Side-chain swaps in a nanobody against a Terrisporobacter protein

Our target was a phospholipase C/D domain-containing protein from Terrisporobacter: MPGTYAHYAFGKKVLEQVDDEVSKIISKNIDLFFIGLHGPDIFFYYKPILYHNPTNKLGHSIHYEKANIFFEKSINIIKKSNDKEKSLAYAFGFLCHFMLDSECHPYINKTTKYENLSHTEIESEFDKLLINKEGKNPFSVDLTTHINADSTLAEVISPFFDTDTSKITRALKSMKFYNSIFNTPNKISRFIIFSGLKISALYNKLHGIFFNLDENPRCKNICLNIENLYDCSINKAANILEDFYTSIKNNSPLPQRLNRNFE

The starting binder was this nanobody, numbered sequentially rather than by an antibody scheme: QVQLVESGGGVVQPGRSLRLSCAASGFTFGEHRMGWYRQAPGKQRELVASISGSRGRTNYADSVKGRFTISRDNSKNTMYLQMNSLKPEDTAVYYCAKTLLGDPEFVDYWGQGTQVTVSS

This is the structural model for those sequences.
Amino acid sequence: MPGTYAHYAFGKKVLEQVDDEVSKIISKNIDLFFIGLHGPDIFFYYKPILYHNPTNKLGHSIHYEKANIFFEKSINIIKKSNDKEKSLAYAFGFLCHFMLDSECHPYINKTTKYENLSHTEIESEFDKLLINKEGKNPFSVDLTTHINADSTLAEVISPFFDTDTSKITRALKSMKFYNSIFNTPNKISRFIIFSGLKISALYNKLHGIFFNLDENPRCKNICLNIENLYDCSINKAANILEDFYTSIKNNSPLPQRLNRNFE
Amino acid sequence: QVQLVESGGGVVQPGRSLRLSCAASGFTFGEHRMGWYRQAPGKQRELVASISGSRGRTNYADSVKGRFTISRDNSKNTMYLQMNSLKPEDTAVYYCAKTLLGDPEFVDYWGQGTQVTVSS
């Protein structure tokens, strides 16, 4: 859930580096690319309170599978699609998501272990760093302005997960709702939310999703290291988008870089 | 402040050449996609050529392929458009732009424009 802004910002930086063919496909289908930037994370927002929820669990299961499993399936979906360029634009966004996760998560996971910091707090502190660098206020920015929860877009996405259009639409609407409160400065709302997390024994796991009102000084150098990884990954992601498109055009094997999970 | 300053426009005869320059400031030039756009009288602004940030990937409108060459010198924060074999239909105001993608709706910042007129 944390890192919504980082994925969006990263995707935009990758767009500034891609070749003409990839750029044209994304330009015509920007809304699908933007949704793709969030990869399987959208499923974390699907009915998160429901006890038995296989759709919600897709988010976790996809992160721990090798990405080539998803992208081999994606090639078949794209080839059979009524609008191949829409399906391609979504897949390009998903590739950006994978590249940022796979480049940054090893460092983040190691750091949470040694520094006793939550994964979600580190990612939300990094989002704040990026928002501040753009001269925006982290506590008033719309974290999901780029997300269009239109059912026609969800129709393109649902085949990638063997699920209903309505479940995708609901996941996207829920994503916009929950992200609207993650950066709230309102102390009453924060008190209610954090009290609920403590009652449900989820506080230690989930409190970091909500932006700290003040910068956590323990995260300062950690976020600078993540920024270096983020910056070094932009051209790598542009290469992977171009290589993926080449694999489809030439009916040739996917890049080896995809033979790992998102973690 | 982002500033984009075009130069090199003018009036030329068909078949001749011009070189446009765009001096950029106020941002990290080498990280960003840059483009040349043009607008003929009564027409919409259209992409002429674009060049990616650090990777140097170029894109050209079909009408200018083989005649125009986009380039950039990141050490001088300058982008160029070499326009060869100019035709009357190339007559337009040419704009330098900092852009995310090629379509004009994705332009972040526009220059003021420089007039290119190709006439006998």

Every structure and every verdict on binding here came from prediction, not measurement.

Trial 1 paired two swaps in the binder, N59F and T99V. N59, in CDR2, hydrogen-bonded to the target's D20 and rested against it, while T99, in CDR3, only grazed the target's E16. The pair seemed unfavorable to predicted binding, so the starting design stayed. The variant had no reliable placement on the target. Phenylalanine could not have kept the side-chain hydrogen bond, but either swap may have been responsible.

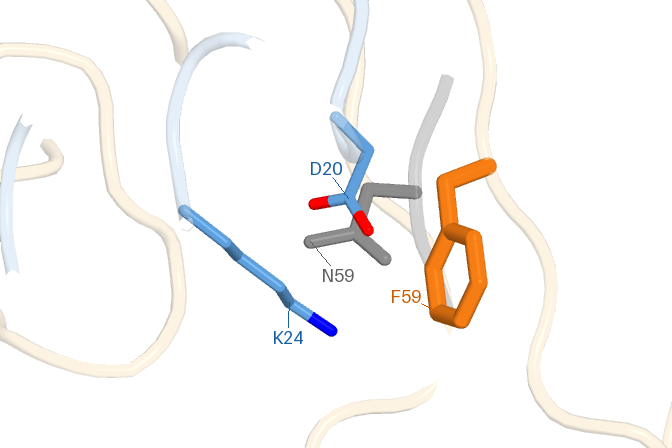
N59F beside target D20 and K24, with the old side chain gray, the new one orange and target residues blue. Only one of the repeated predictions is pictured each time, with dashes for its possible hydrogen bonds; the text follows the consensus of the predictions, so the two can differ.

Trial 2 combined R33Y with N59H, again replacing the partner of target D20. R33, in CDR1, hydrogen-bonded to the target backbone at L15 and V18, lay against E16, and bonded to E16 through its own backbone. These swaps severely compromised predicted affinity. No dependable contacts emerged, though tyrosine probably could not imitate the way arginine donates hydrogen bonds to neighboring carbonyls.

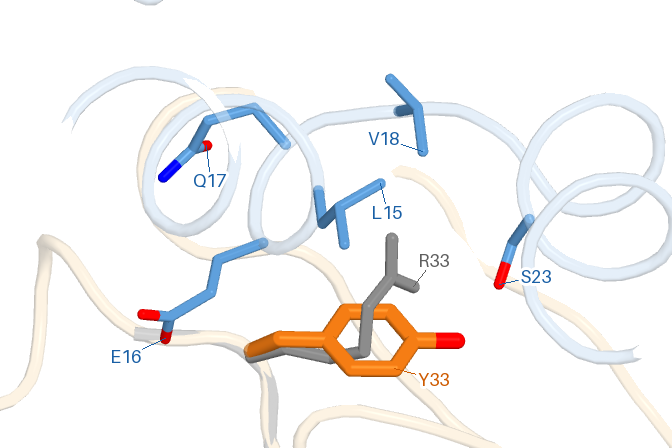
R33Y, overlaid on the earlier design's pose, near target L15, E16 and V18.

Trial 3 tried R33H, at that same backbone-binding arginine, with S54N in CDR2. S54 hydrogen-bonded to the target's N235 and, through its backbone, to Q17. Against the best design so far, the variant was at a large disadvantage in predicted binding. Its position was uncertain, but histidine was plausibly too short to reach where arginine had.

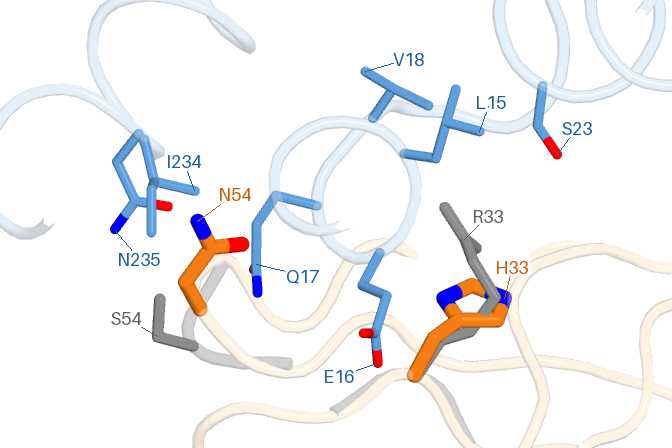
R33H and S54N, overlaid on the earlier design's pose, near target L15, Q17, V18 and N235.

Trial 4 brought E31R and L101G. The backbone of E31, in CDR1, hydrogen-bonded to the target's Q17, and L101, in CDR3, nestled against the target's helical residues L15, S23 and S27. With both introduced, what we got was a steep decline in predicted binding. There was no trustworthy complex to inspect. Glycine would have given up leucine's packing and loosened the loop, although the charge reversal at 31 could also have mattered.

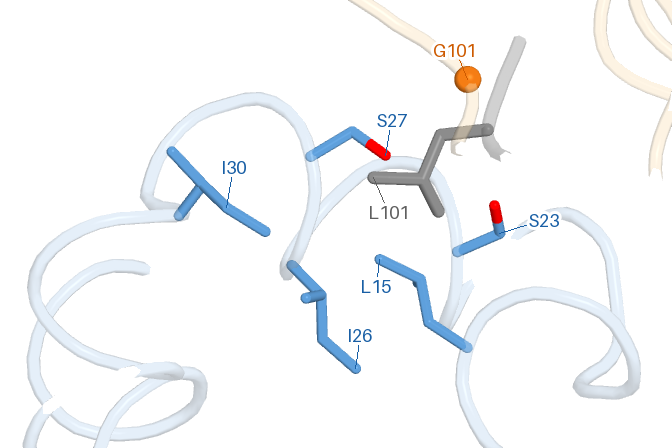
L101G with target L15, S23, I26, S27 and I30.

Trial 5 made R33N alone, replacing the arginine that held the target's L15, E16 and V18. The model reported greatly impaired binding and could not settle on an arrangement. Here the loss belonged to one position. Asparagine can donate hydrogen bonds too, so polarity was apparently insufficient. Like tyrosine and histidine, it lacked arginine's combination of reach and steady positive charge.

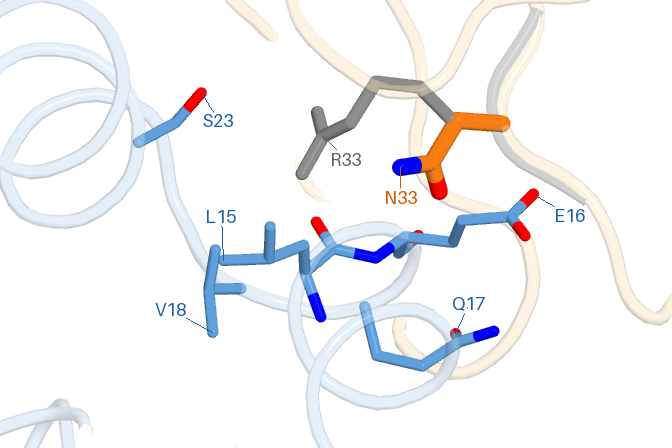
R33N, overlaid on the earlier design's pose, near target L15, E16 and V18.

Trial 6 was L101W, at the leucine seated against the target's L15, S23 and S27. Placed in the best design so far, this swap appeared highly unfavorable to predicted binding. The new contacts could not be trusted, but a reasonable inference was that tryptophan's broad, rigid ring did not fit a spot that accommodated leucine.

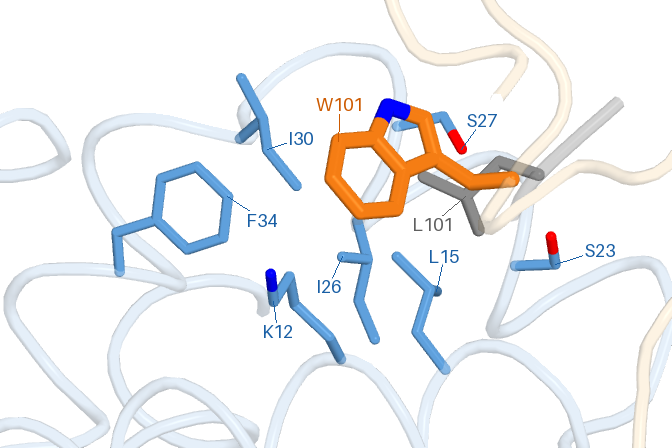
L101W among target residues including L15, S23, S27 and I30.

Trial 7 put S52T and S54T into CDR2. S52 leaned on the target's Q17, and S54 hydrogen-bonded to Q17 and N235. The double swap boosted predicted affinity, and both threonines were carried forward. T52 now lay against the target's E16 as well as Q17, and T54 kept the earlier bonds while adding hydrogen bonding to Q17. Elsewhere, the binder's R57 lost its packing against target D19. Threonine keeps serine's hydroxyl and adds a methyl group, which may have filled space and steadied the loop, though neither swap was tested alone.

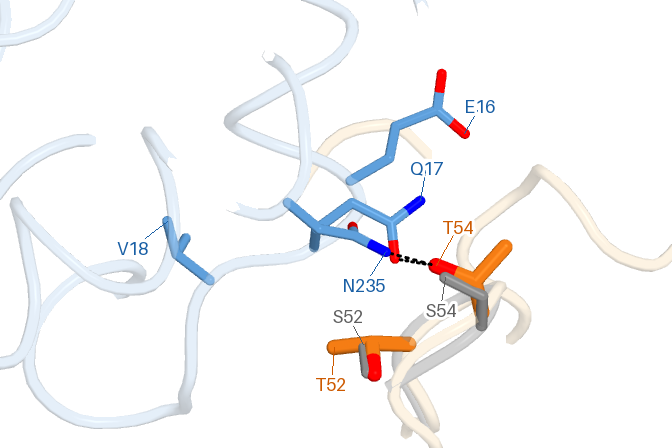
S52T and S54T with target E16, Q17, V18 and N235.

Trial 8 changed CDR3 with G102I and F106I. G102 just brushed the target's S23, while the ring of F106 lay on the target's S27 and I30. In the comparison of predicted binding, the best design so far won by a wide margin. The variant found no convincing position. Isoleucine may have crowded the loop at 102, covered less surface at 106, or both.

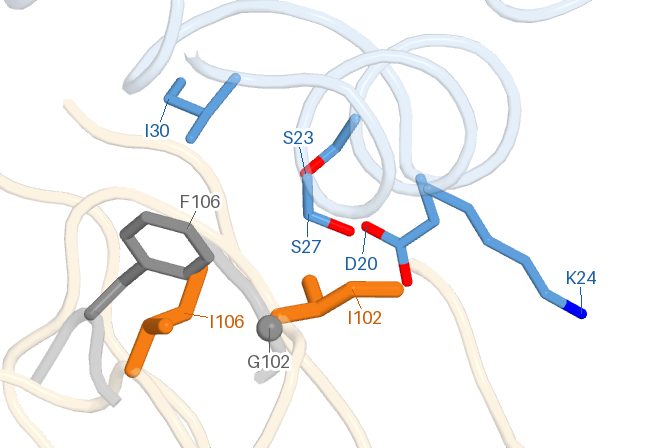
G102I and F106I near target S23, S27 and I30.

Trial 9 replaced the same glycine, beside target S23, and the same ring, on target S27 and I30, with G102V and F106L. Introducing them gave a sharp decline in modelled binding, again without reliable contacts. Hydrophobicity alone apparently did not suffice here. Because both trials removed the glycine and the ring together, they could not tell us which mattered.

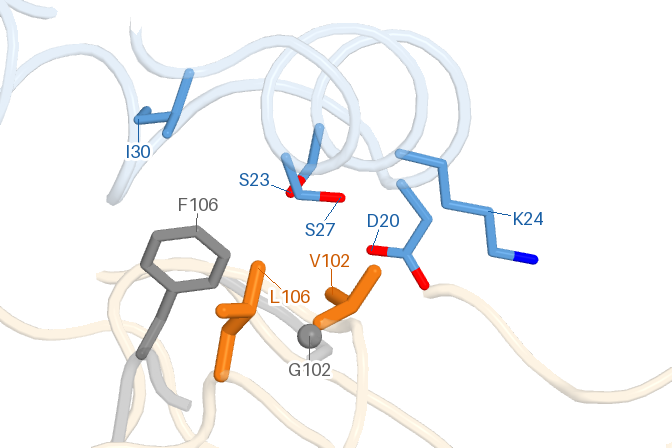
G102V and F106L near target S23, S27 and I30.

Trial 10 combined T54S, restoring serine next to the target's Q17 and N235, with R55H. R55, in CDR2, stretched along the target's Q17, N235 and A238, hydrogen-bonded to N239 and the backbone of Q17, and formed a salt bridge with E242. The model returned badly impaired binding and left the complex unresolved. Histidine, shorter and mostly neutral, probably could not span that network, though undoing the threonine may have contributed.

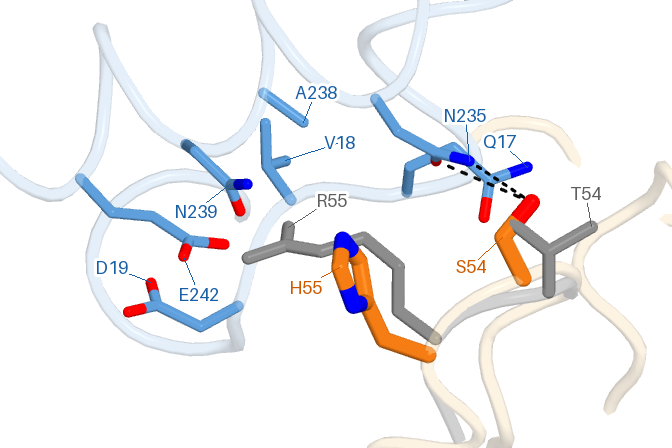
R55H and T54S near target Q17, N235, A238, N239 and E242.

Trial 11 was E105R, at a CDR3 glutamate with no lasting contact with the target. In the best design so far, this swap seemed favorable to predicted binding, and it was kept. R105 hydrogen-bonded to the backbone of the target's S27. The likely reason was that arginine can donate to a backbone carbonyl, which a charged glutamate cannot, although the change in charge may also have helped.

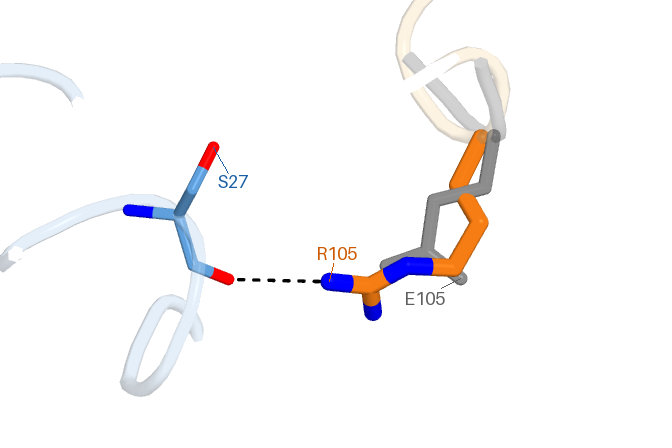
E105R beside target S27.

Trial 12 joined F29L in CDR1 with R57K in CDR2. F29 had no steady partner on the target, and R57 formed a salt bridge with the target's E242. Together the swaps raised predicted affinity, and both were carried forward. L29 stayed out of the interface, while K57 kept the salt bridge and settled against the target's D19. The backbone of the binder's R55 gained a hydrogen bond to target Q17, but T52 lost its packing on target E16, and T54 lost its added bond to Q17. Lysine may have fitted better between the acidic residues, but these mixed changes did not clearly explain the gain, and L29 could have acted indirectly.

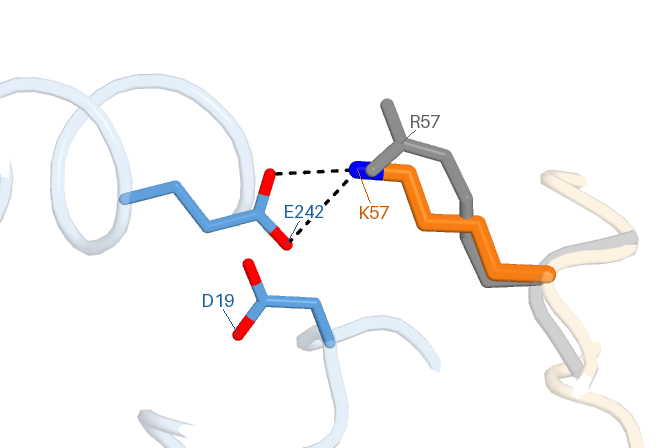
R57K with target D19 and E242.

Trial 13 made E31Q and G102S. E31 bonded to the target's Q17 through its backbone, and G102 skimmed the target's S23. Against the best design so far, predicted binding was roughly a tie, and the swaps were not kept. Q31 only grazed the target's E16 and Q17, and S102 its D20 and S23. This suggested that neither the negative charge at 31 nor glycine at 102 was essential, unless opposing effects had cancelled.

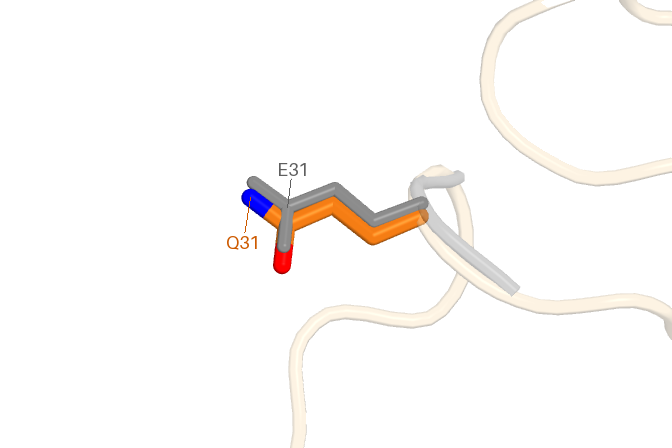
E31Q, with no target residue close enough to be drawn.

Trial 14 paired R33N with G53H. R33 held the target's L15, E16 and V18, and G53, in CDR2, used its backbone to hydrogen-bond to the target's Q17 and the backbone of E16. With these introduced, we got a large decline in predicted binding and no credible complex. R33N had been very damaging on its own and could have accounted for this, so the effect of G53H remained unknown.

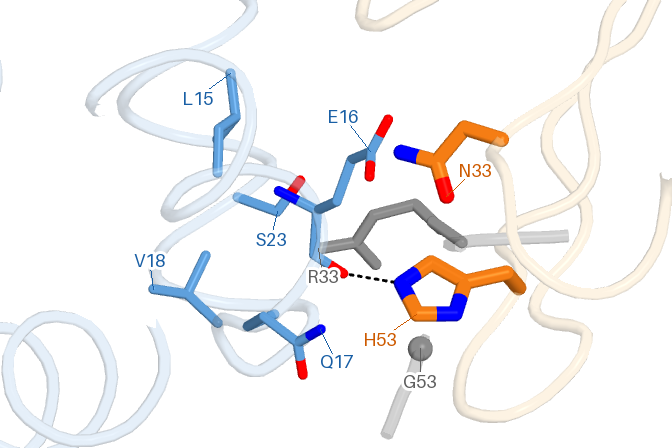
R33N and G53H near target L15, E16, Q17 and V18.

The best design overall came from trial 12 and carried F29L, S52T, S54T, R57K and E105R. Its interface was confidently modelled, and its predicted binding was far better than that of the starting design.

Its sequence was: QVQLVESGGGVVQPGRSLRLSCAASGFTLGEHRMGWYRQAPGKQRELVASITGTRGKTNYADSVKGRFTISRDNSKNTMYLQMNSLKPEDTAVYYCAKTLLGDPRFVDYWGQGTQVTVSS

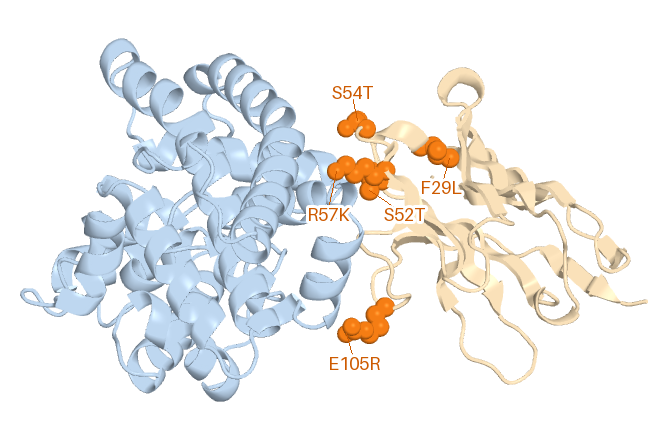
The whole final complex, with the target pale blue, the binder pale orange and side chains that differ from the start as orange spheres.

So what did this target want from a binder? The predictions favored hydrogen bonding along the target's L15 to D20, supplied by binder residues 31 to 33, 53 to 55 and N59. The clearest requirement was arginine at 33, reaching the target backbone. They also favored long, positive side chains at binder positions 55 and 57, facing target E242, and threonines together at 52 and 54, beside target Q17. In CDR3, the favored design used L100, L101 and F106 for packing against the target's helices, and arginine at 105 for the backbone of target S27.

The predictions argued most directly against replacing the binder's R33 or putting tryptophan at 101. On the weaker evidence of paired swaps, they also discouraged glycine at 101, histidine at 55, rings at 59, and branched side chains at 102 combined with loss of the ring at 106.